# Fitting a nanobody to a DUF4926 protein

How do you grip a surface where acidic side chains sit among greasy ones? Carboxylates give up their water reluctantly, hydrophobic groups favor being covered, and exposed strands offer backbone hydrogen bonds only to a well-aligned partner. This site on a DUF4926 domain-containing protein from a Chloroflexia bacterium poses all three problems.

Target: MHEYDIVEVTSDHPELAPGLTSGTRGVIVDLPANSSVAAVEFALSGDIDVFLLDVGQLRPVNASNRQGFDISQD

Starting nanobody: EVQLVESGGGLVQPGGSLRLSCAASGFTFGDFWMSWVRQAPGKGLEWVSYIRDDGSKSNYADSVKGRFTISRDNSKNTLYLQMNSLRAEDTASYYCARIPSVSSPKKVWGQGTLVTVSS

The predicted pose of the binder on its target:
Amino acid sequence: MHEYDIVEVTSDHPELAPGLTSGTRGVIVDLPANSSVAAVEFALSGDIDVFLLDVGQLRPVNASNRQGFDISQD
Amino acid sequence: EVQLVESGGGLVQPGGSLRLSCAASGFTFGDFWMSWVRQAPGKGLEWVSYIRDDGSKSNYADSVKGRFTISRDNSKNTLYLQMNSLRAEDTASYYCARIPSVSSPKKVWGQGTLVTVSS
Repeated sequence: MHEYDIVEVTSDHPELAPGLTSGTRGVIVDLPANSSVAAVEFALSGDIDVFLLDVGQLRPVNASNRQGFDISQD
Repeated sequence: EVQLVESGGGLVQPGGSLRLSCAASGFTFGDFWMSWVRQAPGKGLEWVSYIRDDGSKSNYADSVKGRFTISRDNSKNTLYLQMNSLRAEDTASYYCARIPSVSSPKKVWGQGTLVTVSS
């Protein structure tokens, strides 16, 4: 898992936002070395929000490149 | 009570500079990543910048890169935004915001400070 990877959350996070449900996709914008948290950017209901999430709550989707958004090719 | 209070806004000519401050209280400031967001009149919220809890890394929206600098002083519980080379399109209310996390999901932001860039 690397900065700017496309990821999806593996569980619902209603405490952060109602639309942040399992499978919601975002982009890692900061992944500190030796840290269990990542800053992930989501576009929810037309707003761009950043949340700190545990890396264990994230799953890579077509890893390593923000410009490769074709999710049908898992 | 948890508070963020922004200050330093005002009227400035294009090309000018302003420094915004954000005073935090009621929580352990050094444990939280912080951000600046802005809202231009009649528009939605736009994320401007964020900074890690220890200040070791920061990042900026493309629209402000090279002109704005975020910083923090954890000993004074204060977040800063240095704004240089201001343009009319920077006119907005600027809000200091704590970045939510699963362990601390409460959205905390202040009342904002108005920056007007006009000749």

Every structure and binding effect described here is computed, not measured. Numbering runs sequentially along each chain rather than following an antibody scheme. Each candidate mutates the best binder design so far, and only improvements carry forward.

## CDR2 and CDR3

Problem: K57H and P100Q change the binder's CDR2 and CDR3 loops. The starting design has no reliable docking position, so its contacts are unknown. How does this candidate stack up against it?

Solution: Ahead in predicted binding, and both mutations carry forward. Binder His57 rests on target Asp30, while Gln100 lies against target Phe51 and forms a backbone hydrogen bond with target Leu52. Neither mutation can take sole credit.

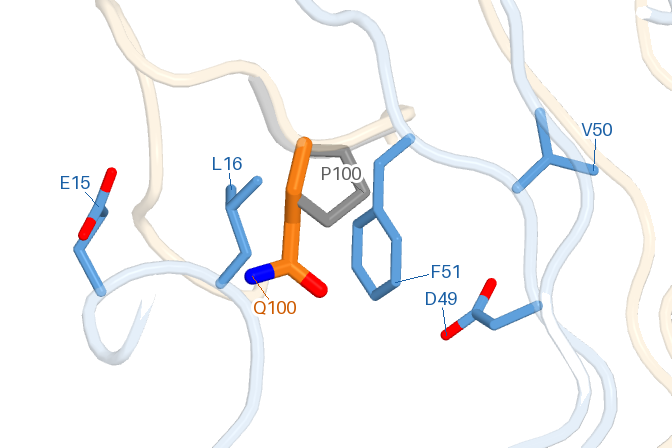
P100Q near target Phe51, with the old side chain gray, the new one orange and target residues blue. In every panel, a dashed line is a polar contact in that particular model; a bond that most other predictions lack is treated as absent in the text.

Problem: Binder Pro105 leans on target Glu15. Is P105S predicted to be an improvement?

Solution: No, roughly equal, so proline stays. Serine keeps the Glu15 contact, though binder His57 leaves target Asp30. The proline ring seems dispensable.

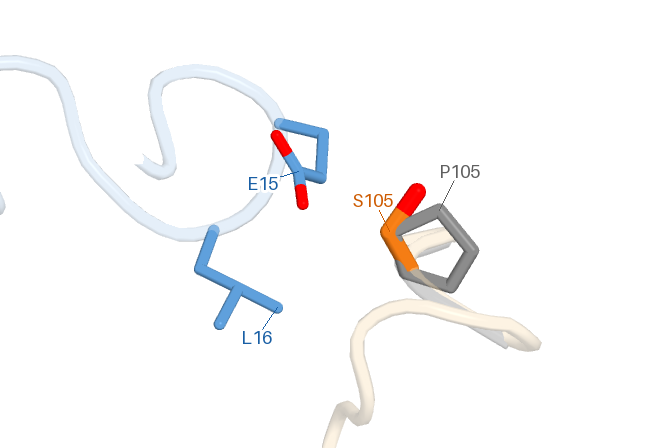
P105S beside target Glu15 and Leu16.

Problem: Binder Arg52 forms a salt bridge with target Asp30 and touches Pro32. Does R52S gain or lose affinity?

Solution: It loses predicted affinity, and the binder's placement becomes uncertain. Serine is probably too short to span those two residues.

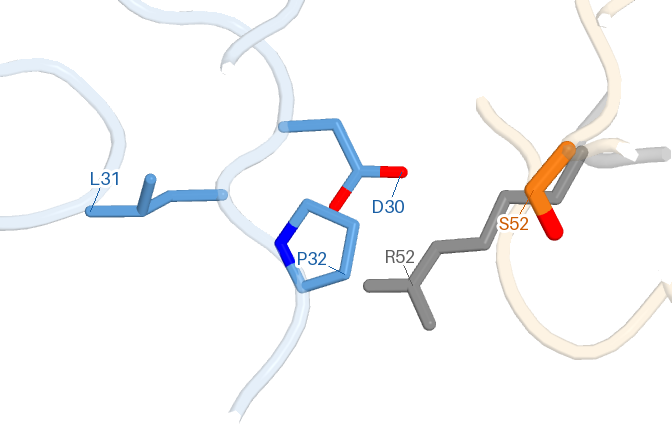
R52S beside target Asp30 and Pro32.

Problem: Binder Val102 grazes target His13, Glu15, Leu16, Leu52, Leu53 and Gln57, and binder Pro105 meets Glu15. If the budget covers only better binders, does V102L with P105L qualify?

Solution: It doesn't; predicted binding goes down. Both leucines contact target Glu15 and Leu16, and Leu102 also presses on His13. These added contacts don't explain the loss.

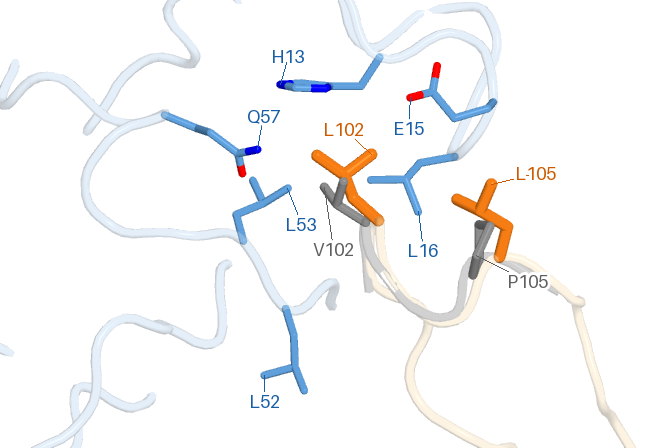
V102L and P105L near target His13, Glu15 and Leu16.

Problem: Binder Tyr50 touches and hydrogen-bonds to target Val29 and Asp30, while binder Arg52 spans Asp30 and Pro32. What is the verdict on Y50R with R52K: tighter, looser or the same?

Solution: About the same in the model, so neither is kept. Arg50 takes over the Asp30 salt bridge and Lys52 covers Pro32. Binder Val37 and His57 gain contacts while Trp33 and Leu45 lose some, perhaps an even trade.

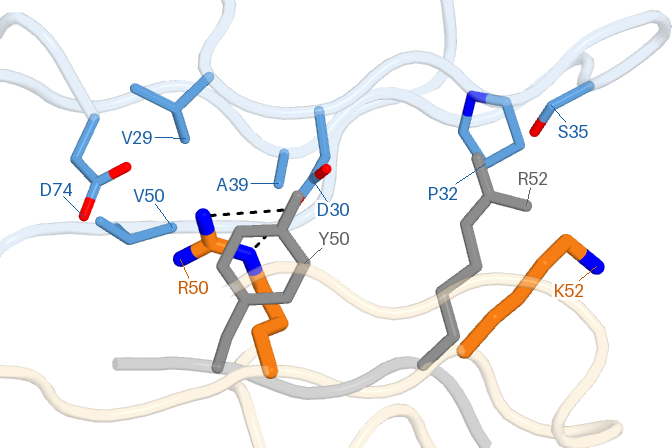
Y50R and R52K near target Val29, Asp30 and Pro32.

Problem: Binder Trp33 in CDR1 contacts target Asp30, Pro32, Ala39 and Leu52, and binder Ser101 also meets Leu52. What do W33Y and S101F together do to the strength of the complex?

Solution: They are predicted to weaken it greatly, leaving no dependable bound arrangement. A smaller ring at 33, extra bulk at 101, or both could be responsible.

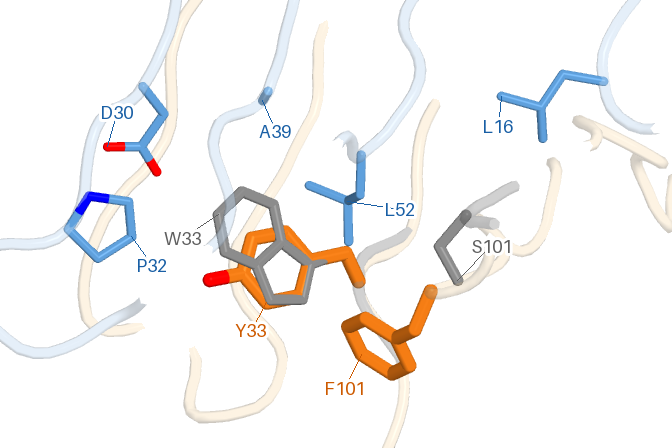
W33Y and S101F laid onto the earlier design's pose, near target Pro32 and Leu52.

## Around the target's Val50–Leu52 strand

Problem: Binder His57 touches target Asp30, and binder Gln100 meets target Phe51 and the Leu52 backbone. How does H57R with Q100P compare with the best design so far?

Solution: Behind it in predicted binding. Arg57 forms salt bridges with target Glu3 and Asp30, and Pro100 is modelled with the same partners as glutamine. The contacts offer no clear cause.

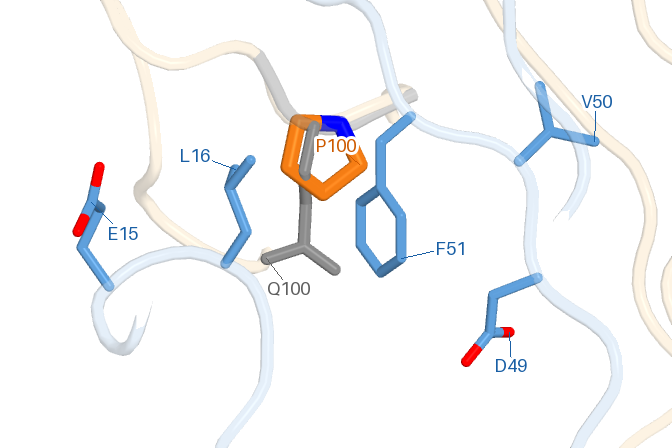
Q100P near target Leu16 and Phe51.

Problem: Binder Ser101 sits against target Leu52. Is S101L expected to improve binding?

Solution: No, it is a large predicted step backward, with no convincing placement. Leucine might seem a natural partner for leucine, but this spot probably has room only for something small.

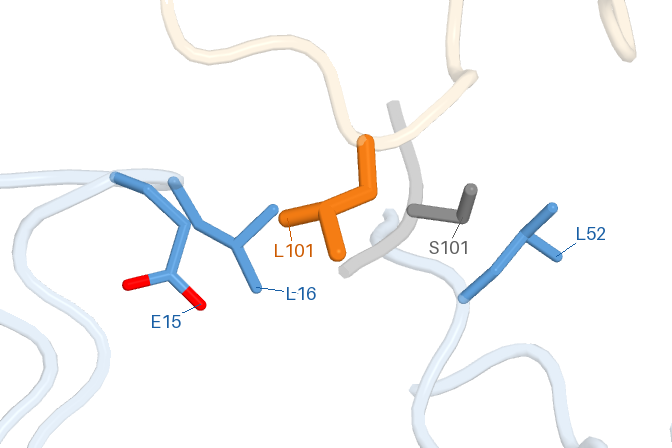
S101L near target Glu15, Leu16 and Leu52.

Problem: Binder Ile99 lies across target Val50, Phe51 and Leu52. Does I99V gain or lose affinity?

Solution: It gains predicted affinity and carries forward. Valine keeps Phe51 and Leu52 but releases Val50, and binder Trp47 now reaches target Asp49. Trimming one carbon may let the surrounding surfaces settle together.

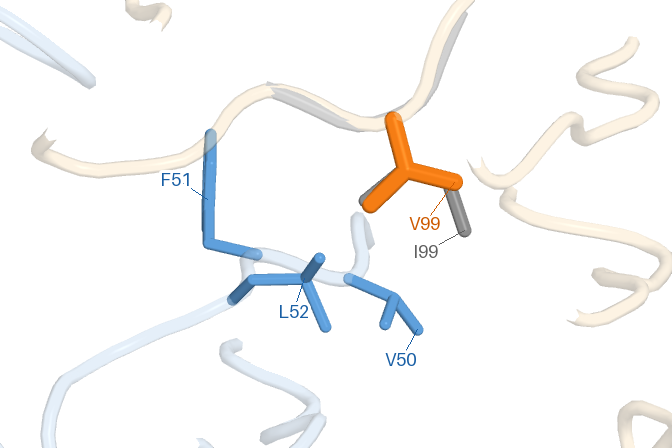
I99V against target Val50, Phe51 and Leu52.

Problem: Binder Gln100 now hydrogen-bonds to the backbone of target Leu16, besides contacting Phe51 and Leu52. Does Q100D earn a place in a budget reserved for improvements?

Solution: It doesn't; computed binding drops sharply. Aspartate retains Phe51 and Leu52 but loses the Leu16 bond. Shorter and lacking an amide donor, it probably cannot replace that link, and its charge may suit this acidic surface poorly.

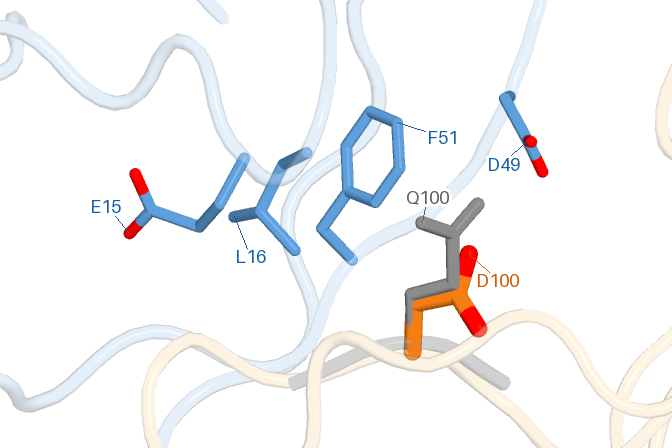
Q100D among target Glu15, Leu16, Asp49 and Phe51.

## The target's Val29–Pro32 stretch

Problem: R52G removes the binder side chain that spans target Asp30 and Pro32. Tighter, looser or the same?

Solution: Much looser by prediction, and the binder finds no trustworthy position. Glycine offers nothing to replace those contacts and may also make the loop floppier.

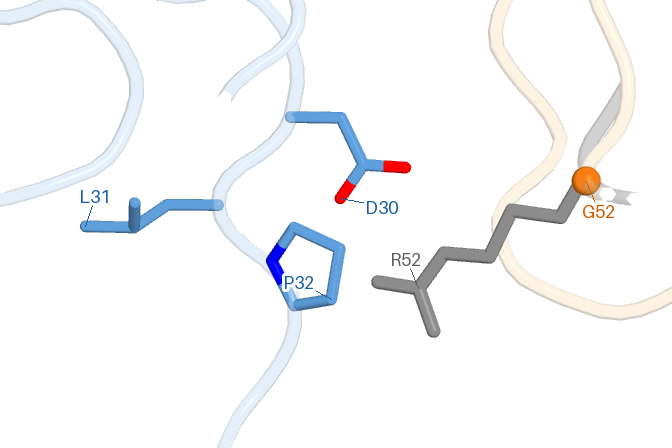
R52G beside target Asp30, Leu31 and Pro32.

Problem: R52K, this time alone, puts a different positive side chain where binder Arg52 meets target Asp30 and Pro32. What does it do to the complex?

Solution: It weakens the modelled complex severely. Lysine keeps the salt bridge but misses Pro32. Binder Trp33 loses Pro32 too, and binder Leu45 leaves target Asp47, although Tyr50 gains target Val50. Charge alone appears insufficient, and covering Pro32 may matter.

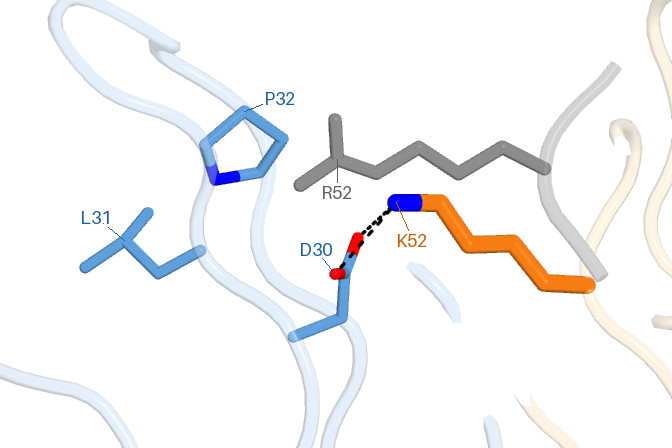
R52K beside target Asp30 and Pro32.

Problem: Binder Asn59 hydrogen-bonds to target Tyr4 and the Val29 backbone. How does N59T stack up against the best design so far?

Solution: Behind it, the prediction says. Threonine only brushes target Val29 and Asp30, though binder Tyr50 picks up target Ala39. Its shorter reach probably costs both hydrogen bonds.

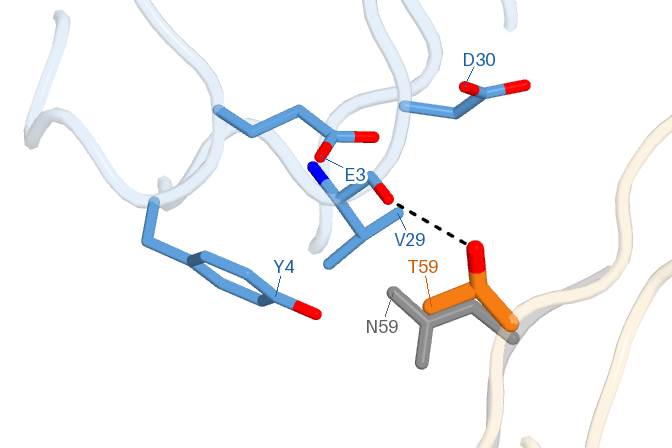
N59T near target Tyr4, Val29 and Asp30.

## Around target Glu15 and Leu52

Problem: Binder Val102 now pairs its backbone with target Leu52, and binder Pro105 rests on target Glu15. Is V102F with P105M predicted to be an improvement?

Solution: No, a large step backward, with no reliable docking. Added bulk may crowd CDR3, but this pair cannot show which mutation is responsible.

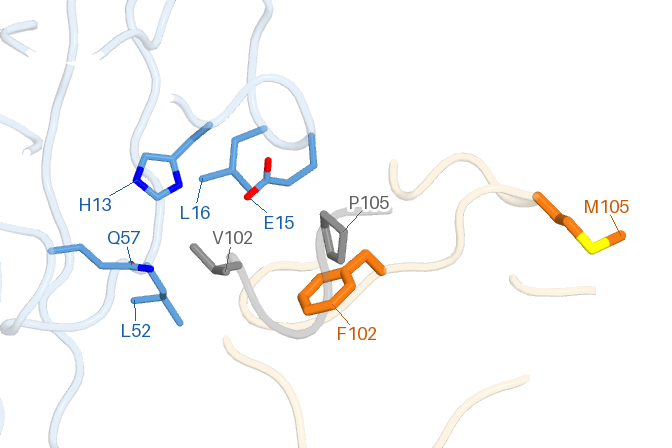
V102F and P105M laid onto the earlier design's pose, near target His13, Glu15 and Leu52.

Problem: Binder His57 now only skims target Asp30, while binder Ser101 contacts target Leu52. Does H57Q with S101R gain or lose affinity?

Solution: It loses a great deal of predicted affinity. Gln57 grazes target Glu3 and Asp30, and Arg101 keeps Leu52 while adding a salt bridge to target Asp54. However, binder Asn59 and Val102 lose their hydrogen bonds to target Tyr4 and Leu52, respectively. Those losses may outweigh the new charge pair.

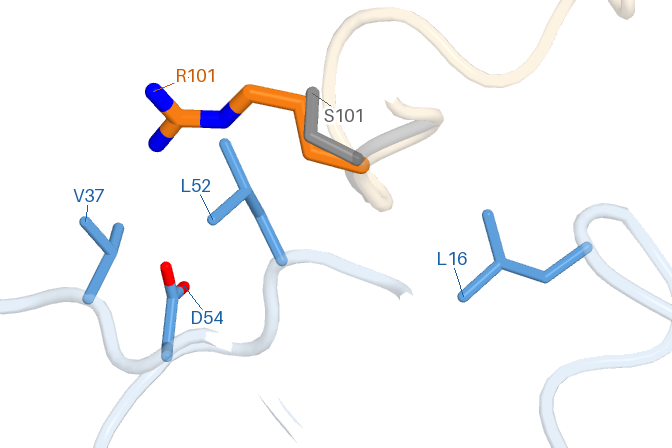
S101R near target Leu52 and Asp54.

Problem: P105M alone replaces the binder proline lying against target Glu15. On an improvements-only budget, does it qualify?

Solution: It doesn't; predicted binding falls steeply and no clear complex emerges. Since serine was tolerated earlier, methionine's length is a likelier cause than the missing ring.

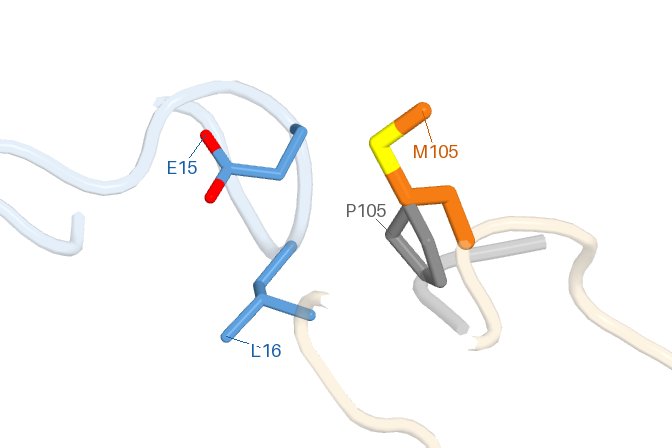
P105M beside target Glu15 and Leu16.

Problem: S101L again replaces the binder serine touching target Leu52, now with Val99 in place. What is the verdict?

Solution: Far looser in the prediction, again without a credible placement. Shrinking binder position 99 apparently makes no room for leucine at 101.

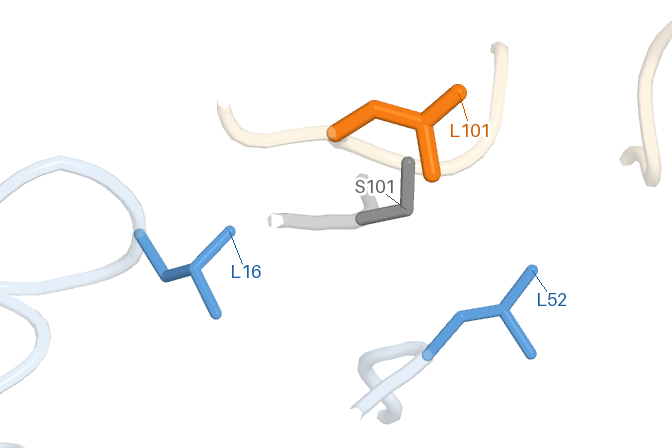
S101L laid onto the earlier design's pose, near target Leu16 and Leu52.

## CDR2 and target Asp30

Problem: Binder Arg52 still pairs with target Asp30 and touches Pro32. What does R52Y do to the strength of the complex?

Solution: It strengthens the predicted complex greatly and carries forward. Tyrosine hydrogen-bonds to Asp30 and lies against both Asp30 and Pro32. Binder Tyr50 gains target Val50 but loses its Val29 backbone bond, while binder Trp33 releases target Asp30 and Asn59 loses its bond to target Tyr4. Aromatic rings pack well against proline, so a rigid ring with a polar tip probably suits this patch better than a flexible charge.

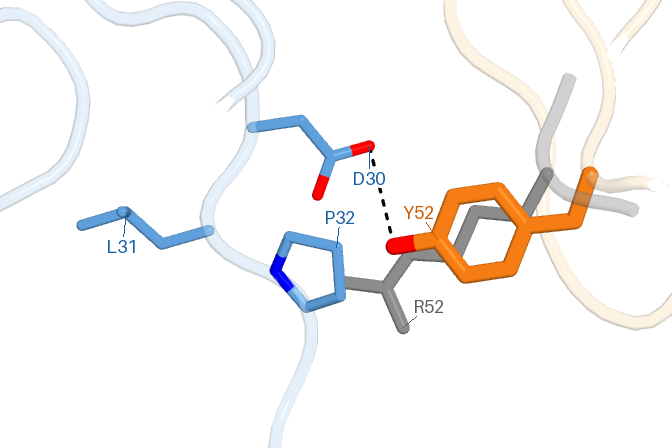
R52Y beside target Asp30 and Pro32.

Problem: Binder Tyr50 contacts target Val29, Asp30 and Val50, hydrogen-bonding to Asp30, and binder Pro105 meets target Glu15. How does Y50T with P105A compare with the best design so far?

Solution: Far behind in predicted binding, with no settled position on the target. Losing the tyrosine ring is a plausible cause, but neither mutation is tested alone.

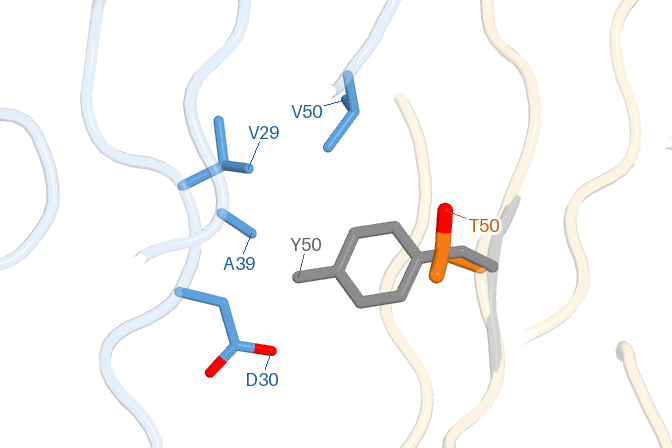
Y50T laid onto the earlier design's pose, near target Val29, Asp30 and Val50.

## The whole interface

The best design overall carries R52Y, K57H, I99V and P100Q. It is predicted to bind far better than the start, with a confidently modelled interface.

Final nanobody: EVQLVESGGGLVQPGGSLRLSCAASGFTFGDFWMSWVRQAPGKGLEWVSYIYDDGSHSNYADSVKGRFTISRDNSKNTLYLQMNSLRAEDTASYYCARVQSVSSPKKVWGQGTLVTVSS

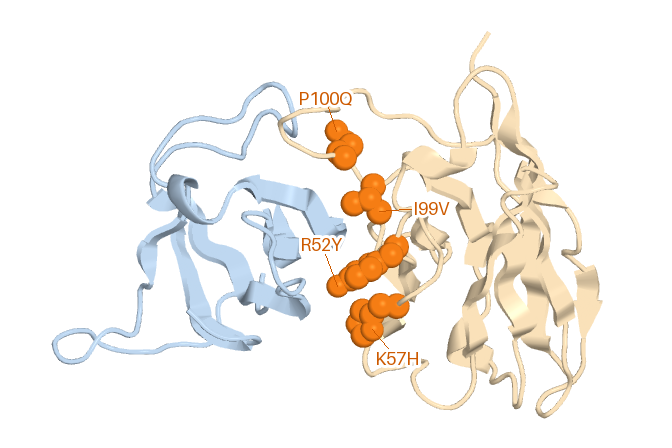
The final complex, with the target pale blue, the binder pale orange and side chains that differ from the start as orange spheres.

The predictions favor a binder that pairs backbones with the target in two places. Framework Leu45 and Trp47 bond to target Ile48, with Trp47 also engaging target Glu41, while CDR3 Gln100 and Val102 bond to target Leu52.

Over the target's Val29–Pro32 stretch, they favor aromatics that can also hydrogen-bond. Binder Tyr52 has the clearest support, since Tyr50 and Trp33 are changed only in pairs. Amides suit binder positions 59 and 100, where they reach the target's backbone. Elsewhere, CDR3 fares best with compact residues: valine at 99 and 102, serine at 101, and proline or serine at 105.

The predictions argue against bulk at binder positions 101 and 105, aspartate at 100, threonine at 59, and serine, glycine or a lone lysine swap at 52. Despite the target's acidity, no candidate that adds a salt bridge improves predicted binding, so close fit and well-placed hydrogen bonds look like the better investment.